# Fitting an antibody Fv to methionine–tRNA ligase

The starting design was an antibody Fv whose light chain lay across strands of methionine–tRNA ligase, while its heavy chain met an acidic turn and a neighbouring loop. The target sequence may represent just one domain of the enzyme.

Target: MPLPEINLEDFQKIDLRVGEILAVERLEGTNKLLVLQVNLGDEERTLVAGLAPYYSPEEMVGKKIIVLANLKPANIRGIKSQGMLLAADDGQGTVSFLTLNRDMPPGSKVR

Starting Fv: VH: DVQLQESGPSLVKPSQTLSLTCSVTGDSIKYQGWSWIRKFPGNRLEYMGYVNRYGKTYYNPSLKSRISITRDTSKNQYYLDLNSVTTEDTATYYCANQTKGYWGQGTLVTVSA VL: DIVLTQSPATLSVTPGNSVSLSCRASQSVFLTLHWYQQKSHESPRLLIKYANRLESGIPSRFSGSGSGTDFTLSINSVETEDFGMYFCQQRLVENYTFGGGTKLEIK

Predicted starting complex, target first:
């Protein structure tokens, strides 16, 4: 089912930024959740992401990600998640987080 | 070089509002988060709150009814207002950007009659 | 609030000896535990971020360890310039809190 068309102005309301993963831990008591500390250049944030089945904490540290920075915070298992990491999902059990073909500084605007 | 400088009164009477300014040079405050932190006599630190890049604030629950943090991006300044002060609000007040590790030198504010 | 309890409150040490300072959180803060030094009449100086990452320009005699609720700052071979206050801070989400501090003083 296709989503309706949007105007460029609608997309421009979305604040997407390059983030750098600073620290990752599994959220104990869950099978799917990781708690991430993310550098957005001018601020650092805590994000909760359902990436534990697909990634180890060790391989994620230092990686660049794309963050939806102006999403209203969500309370996930008692932790206020301050944005959302973008990931691709093939619907077949594979999830891959978005990154950059060429490196960019944390906080870089995605357009 | 980024510099933060607190300014405002060094003496405030009980029941008045403590108003401080943080002036920032060498970087724009518009797209960053900015904090107020205070140090009491006896070396206890308290995080008071911050204003984020969207202009939204977070306040320490112990201060929530008395504190206001605002900013003026055209002047590259942000502000602390603490209402209804008592002698227990005597402290050194710091402005800071904790993500980037910038701190002002601090300003001592004494609350006494 | 997440309460951080630092111990000991005061630690007396002869220069050249090593010390460890404790910070315990009332609930898990994961790795979002940071250590600051504050000398008299100075602003706090960040030493260690994210439990164990030494900040640029900080001597390698400083190190940090721990995760979750129990954290340690270690100073190997204390120098006279190291005396002062040490604070831990958690920055998990928004309501950031400091520990009560440990005073490191000359024995």

All structures and outcomes here were computed predictions, with no assay behind them. Numbering runs sequentially along each chain, without an antibody numbering scheme. Each candidate was built from and compared with the best design so far, called the template.

## The CDR3 loops and heavy CDR2

The first candidate combined heavy Gln98Leu and light Tyr96Lys, at CDR3 positions with no steady target contact. It scored far below the template. The model could not place it reliably, and no lost contact explained why. One possibility was that the new lysine disturbed packing within the Fv.

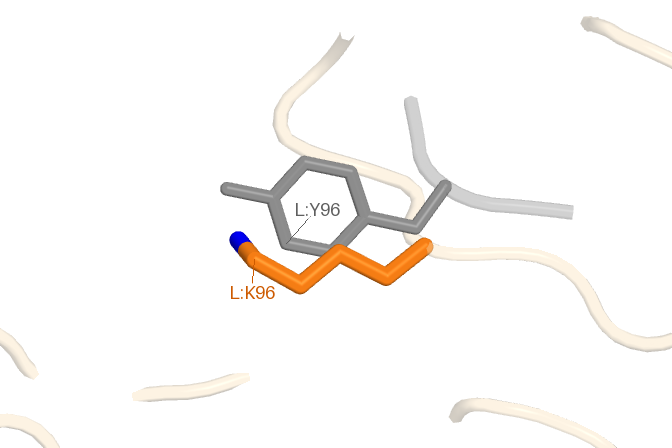
Light Tyr96Lys, with no target residue near enough to draw; close-ups show old side chains in gray, new ones in orange and target residues in blue. Each close-up shows one of several predicted models, with close polar atoms joined by dashes; the text follows the consensus of the predictions, so the two can differ.

Next came heavy Arg53Tyr, heavy Tyr54Trp and light Glu94Asp. Arg53 sat near the like-charged target Arg17, Tyr54 hydrogen-bonded to target Asp15 and the Ala69 backbone, and Glu94 formed a salt bridge with target Lys80. This candidate was predicted to bind worse. Its pose was uncertain, but any relief of repulsion may have been outweighed by a bulkier ring or a shorter acid.

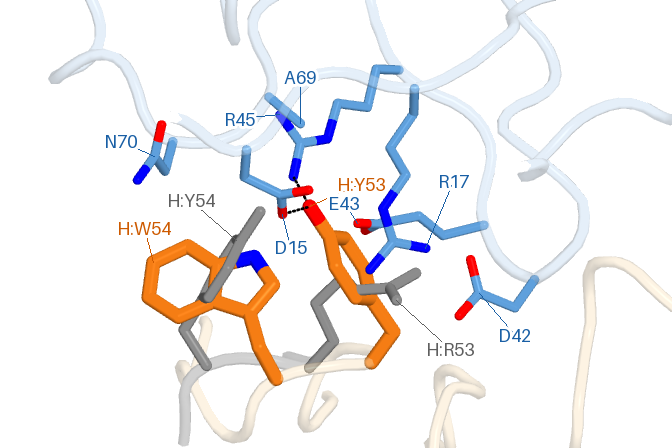
Heavy Arg53Tyr and Tyr54Trp near target Asp15, Arg17, Asp42 and Ala69.

Heavy Gly33Pro, heavy Tyr50Phe and light Leu92Tyr followed. Gly33 grazed target Asp42, Tyr50 grazed target Gln82, and the Leu92 backbone hydrogen-bonded to target Thr46. The result was a large predicted loss, with no dependable pose. Proline restricts the backbone and lacks an amide hydrogen, making it a plausible, though unproven, culprit.

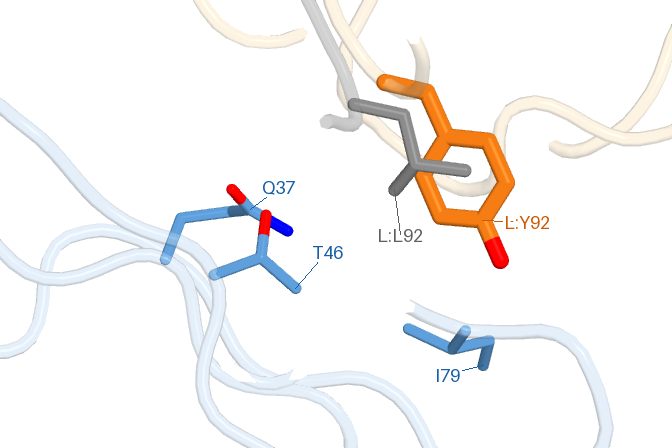
Light Leu92Tyr beside target Gln37, Thr46 and Ile79.

## The light chain on the strands

Light Phe30Leu and Tyr50Asn replaced two aromatics. Phe30 lay against target Glu25, Leu27, Val35 and Ile79, while Tyr50 covered target Leu22 and Gln37 and hydrogen-bonded to Glu44. By the model, the candidate was much less likely to bind. No clear placement emerged, perhaps because smaller side chains covered these exposed strands poorly.

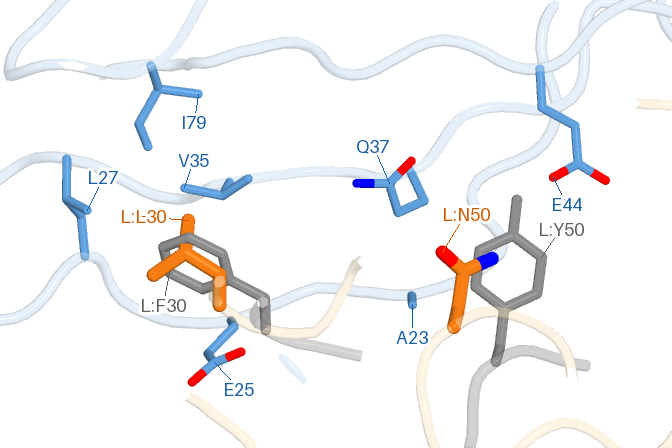
Light Phe30Leu and Tyr50Asn facing target Leu27, Val35, Gln37, Glu44 and Ile79.

Another candidate paired light Tyr50Trp, on the same target Leu22 and Gln37 patch, with light Leu92Ala, whose position supplied the backbone bond to target Thr46. The modelled interface deteriorated sharply, leaving no trustworthy pose. Tryptophan may have been too broad, or alanine too small to support its loop.

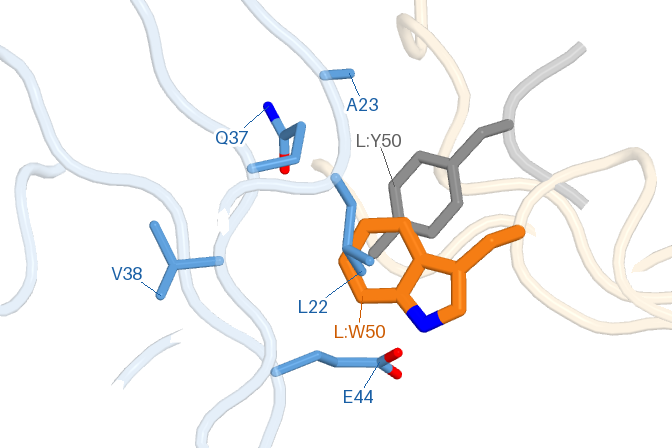
Light Tyr50Trp against target Leu22, Ala23, Gln37 and Glu44.

Heavy Tyr54Gln, light Phe30Leu and light Leu92Val were then combined, at positions touching target Asp15, the Leu27 patch and Thr46, respectively. Predicted binding was far worse, and the docking was unresolved. Phe30Leu had now featured in two losses, suggesting that its ring mattered, although it was never changed alone.

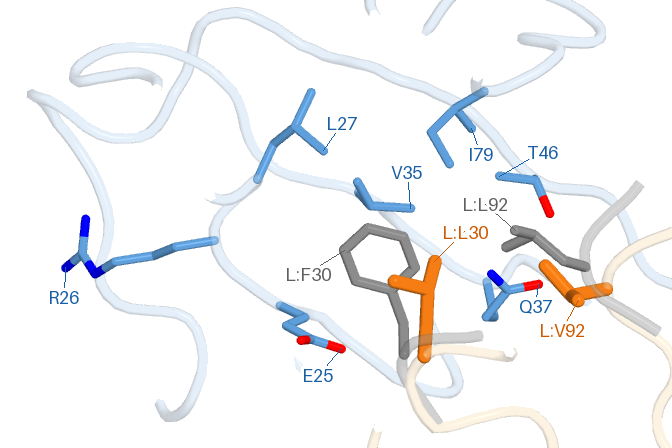
Light Phe30Leu and Leu92Val near target Leu27, Val35, Thr46 and Ile79.

Heavy Thr99Asn changed a residue resting on target Glu43 and Glu44, while light Tyr50Phe removed the hydroxyl bonded to target Glu44. The candidate scored about level with the template and was not adopted. Asn99 kept those neighbours and added a hydrogen bond to the target Gly41 backbone. Phe50 retained the packing and also reached target Ala23. The ring therefore seemed more important than the hydroxyl, unless the new bond compensated for the lost one.

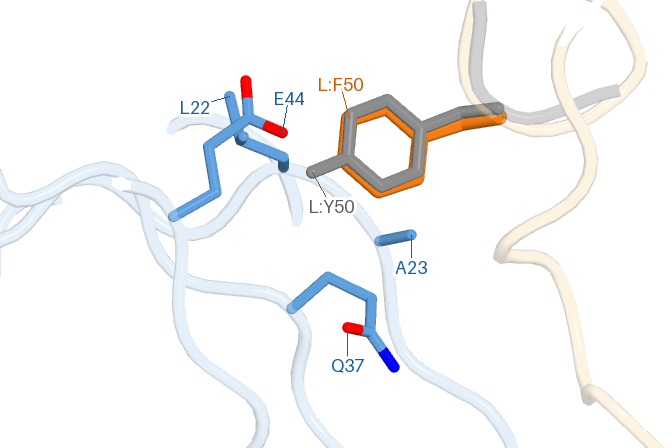
Light Tyr50Phe over target Leu22, Ala23, Gln37 and Glu44.

## Around the acidic turn and the light CDR3

Heavy Gln32Tyr and heavy Tyr50Leu came next. Gln32 leaned on target Asp42, and Tyr50 only brushed target Gln82. A steep predicted loss followed, without a credible pose. A bulky ring may have crowded the turn, or leucine may have supported heavy CDR2 less well.

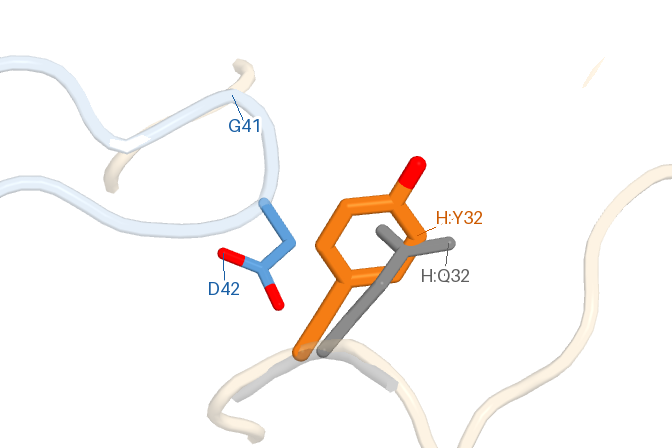
Heavy Gln32Tyr beside target Gly41 and Asp42.

Heavy Tyr31Gly removed a side chain that skimmed target Asp42, and light Leu92Phe enlarged the residue whose backbone bonded to target Thr46. This candidate scored far above the template and took its place.

Neither new residue did much directly. Gly31 still skimmed target Asp42, and Phe92 lightly touched target Gln37, Thr46 and Ile79 without the backbone bond. Elsewhere, heavy Tyr50 and Asn52 gained hydrogen bonds to target Glu43, heavy Arg53 packed against target Arg17, and light Val93 left target Gln82. The Fv may have settled into a better fit around the turn, but neither replacement could be credited alone.

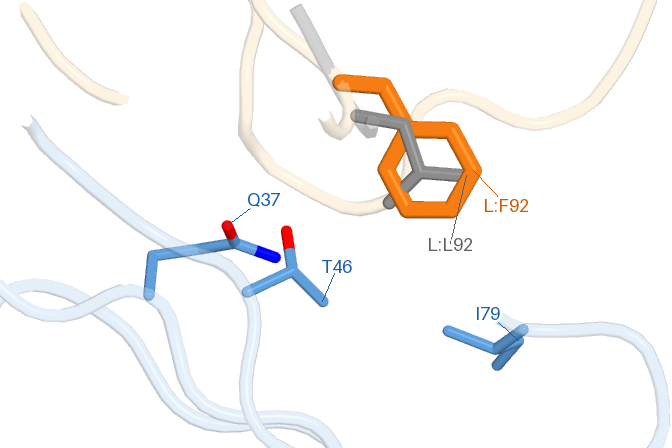
Light Leu92Phe next to target Gln37, Thr46 and Ile79.

On the new template, heavy Gly31Asp was joined by light Arg91Lys and Val93Leu. Gly31 lay by target Asp42, Arg91 formed a salt bridge with target Glu44, and Val93 rested on target Lys80. The model rated binding much less likely and settled on no pose. The added acid could have been repelled by the turn, and lysine may not have reproduced arginine's reach and hydrogen bonding.

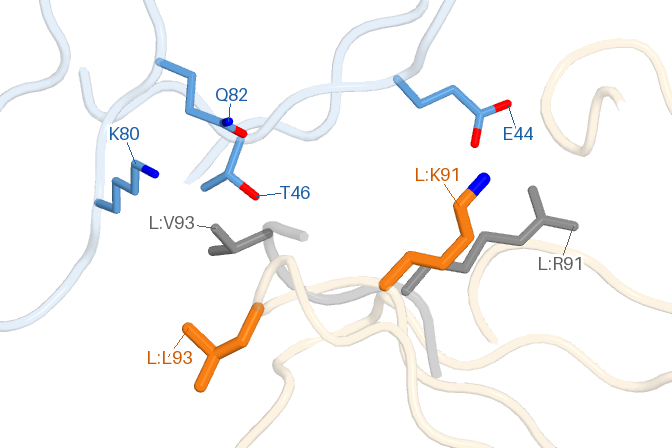
Light Val93Leu and Arg91Lys near target Glu44, Thr46, Lys80 and Gln82.

Heavy Arg53Tyr and light Phe30Leu were then tried together. In this template, Arg53 formed a salt bridge with target Asp42 and bonded to the target Leu40 backbone, while Phe30 still covered the target Leu27 patch. The candidate fell far below the template in score, its placement doubtful. Tyrosine could not supply that salt bridge, and leucine again offered less surface, so either could have contributed.

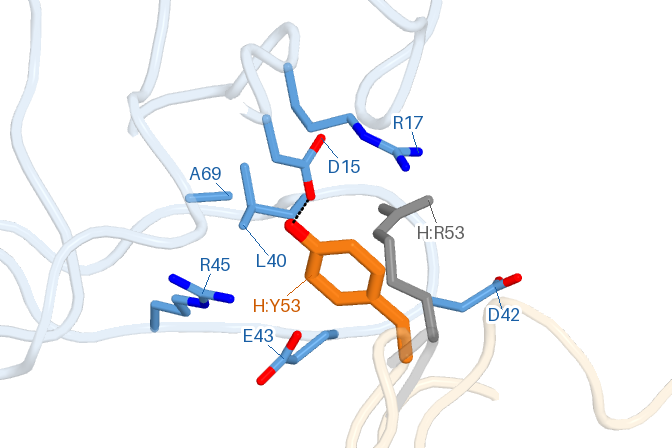
Heavy Arg53Tyr among target Arg17, Leu40, Asp42 and Glu43.

## Light CDR2 and its neighbours

Heavy Thr99Asn, light Tyr50Leu and light Val93Lys altered residues touching target Gly41, the Leu22 and Glu44 region, and Lys80, respectively. The predicted loss was large, and no reliable complex was found. Asn99 had appeared in a neutral candidate, so suspicion fell more on the missing ring and on placing lysine beside target Lys80.

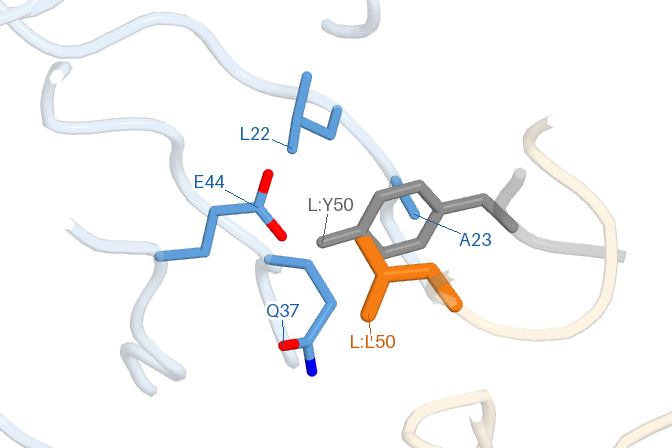
Light Tyr50Leu facing target Leu22, Ala23, Gln37 and Glu44.

Light Thr32Gly and Tyr50Thr trimmed two residues packed against target Gln37, with Tyr50 also bonded to target Glu44. The modelled interface deteriorated markedly. Gly32 hardly reached target Gln37, and Thr50 kept only target Leu22 and Ala23. The heavy-chain hydrogen bonds to target Glu43 disappeared, as did light Leu31's backbone bond to target Glu25. New contacts, including light Ser67 to target Glu25 and the light Phe92 backbone to target Thr46, did not compensate. Hollowing out this patch apparently shifted the wider interface.

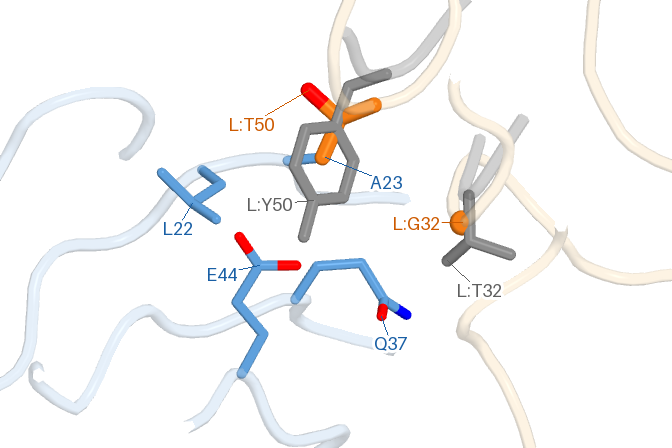
Light Tyr50Thr and Thr32Gly opposite target Leu22, Ala23, Gln37 and Glu44.

## The heavy loops and nearby light contacts

Heavy Arg53Tyr returned with heavy Tyr58Leu and light Lys49Leu. Arg53 paired with target Asp42, Tyr58 grazed target Glu43, and the framework residue Lys49 formed a salt bridge with target Glu44. The candidate was predicted to bind far worse. Its pose was unreliable, plausibly because it had shed positive charge facing an acidic surface.

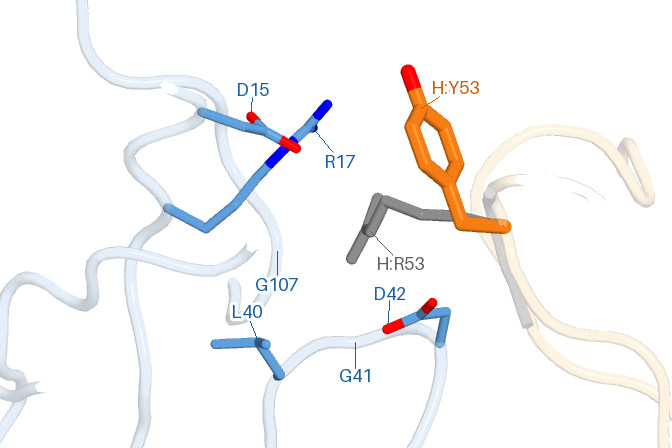
Heavy Arg53Tyr, overlaid on the template's pose, near target Arg17, Leu40 and Asp42.

Heavy Tyr54Phe was paired with light Leu31Ile. Tyr54 hydrogen-bonded to target Asp15 and packed on Ala69 and Asn70, while Leu31 lay on target Ala23 and bonded through its backbone to Glu25. Binding became far less likely by the model, which gave no firm placement. A wholly nonpolar ring may have suited target Asp15 poorly, or isoleucine's branching may have distorted light CDR1.

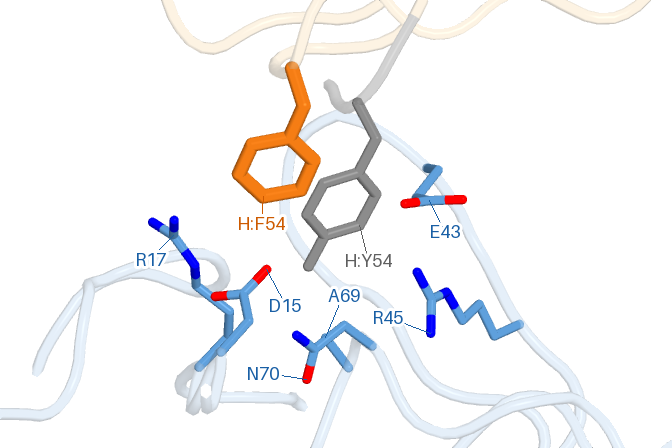
Heavy Tyr54Phe near target Asp15, Ala69 and Asn70.

Heavy Tyr54Asn, Gln98Leu and Thr99Val were combined next. Tyr54 held the bond to target Asp15, Gln98 had no steady target contact, and Thr99 touched target Gly41. The candidate brought a predicted gain and became the template. Asn54 only brushed target Asp15, Leu98 still made no steady contact, and Val99 packed against target Glu43 and Glu44. Valine may have fitted their aliphatic stems, though the contacts did not fully explain the gain. Evidently the Asp15 bond was dispensable here, and Leu98 was tolerable, which cast more suspicion on light Tyr96Lys in the first candidate.

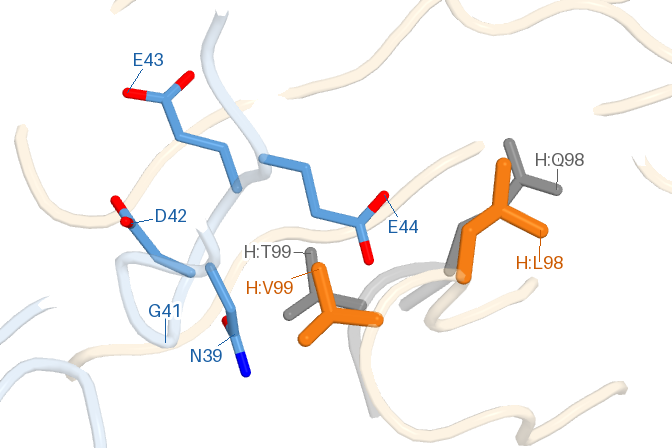
Heavy Thr99Val and Gln98Leu near target Gly41, Asp42, Glu43 and Glu44.

## The whole interface

That last candidate was the best overall. It carried heavy Tyr31Gly, Tyr54Asn, Gln98Leu and Thr99Val, plus light Leu92Phe, and scored far above the start with a confidently predicted interface.

Final Fv: VH: DVQLQESGPSLVKPSQTLSLTCSVTGDSIKGQGWSWIRKFPGNRLEYMGYVNRNGKTYYNPSLKSRISITRDTSKNQYYLDLNSVTTEDTATYYCANLVKGYWGQGTLVTVSA VL: DIVLTQSPATLSVTPGNSVSLSCRASQSVFLTLHWYQQKSHESPRLLIKYANRLESGIPSRFSGSGSGTDFTLSINSVETEDFGMYFCQQRFVENYTFGGGTKLEIK

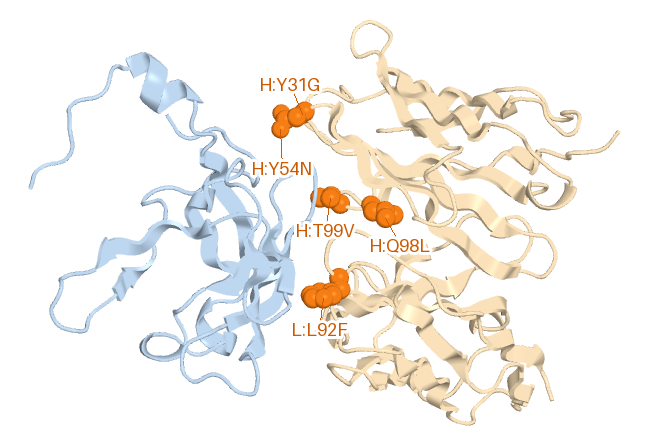
The final complex, with the target pale blue, the binder pale orange and changed side chains as orange spheres.

Since replacements always came in groups, preferences at single positions remained inferences. At the target's acidic turn, the predictions favored positive charges and hydrogen-bond donors: heavy Arg53 and the heavy Gly33 backbone for Asp42, heavy Tyr50 and Asn52 for Glu43, and light Arg91 for Glu44. Glycine at heavy 31 and valine at heavy 99 suited the same region.

On the strands, they favored aromatic cover, with light Phe30 over target Leu27, Val35 and Ile79, and tyrosine or phenylalanine at light 50 over target Leu22 and Gln37. Light Leu31 and Thr32 filled in alongside, while light Val93 and Glu94 met target Lys80. The predictions argued against shrinking those rings, tryptophan at light 50, proline at heavy 33, stripping positive charge from opposite the turn, and adding like charges beside target Asp42 or Lys80.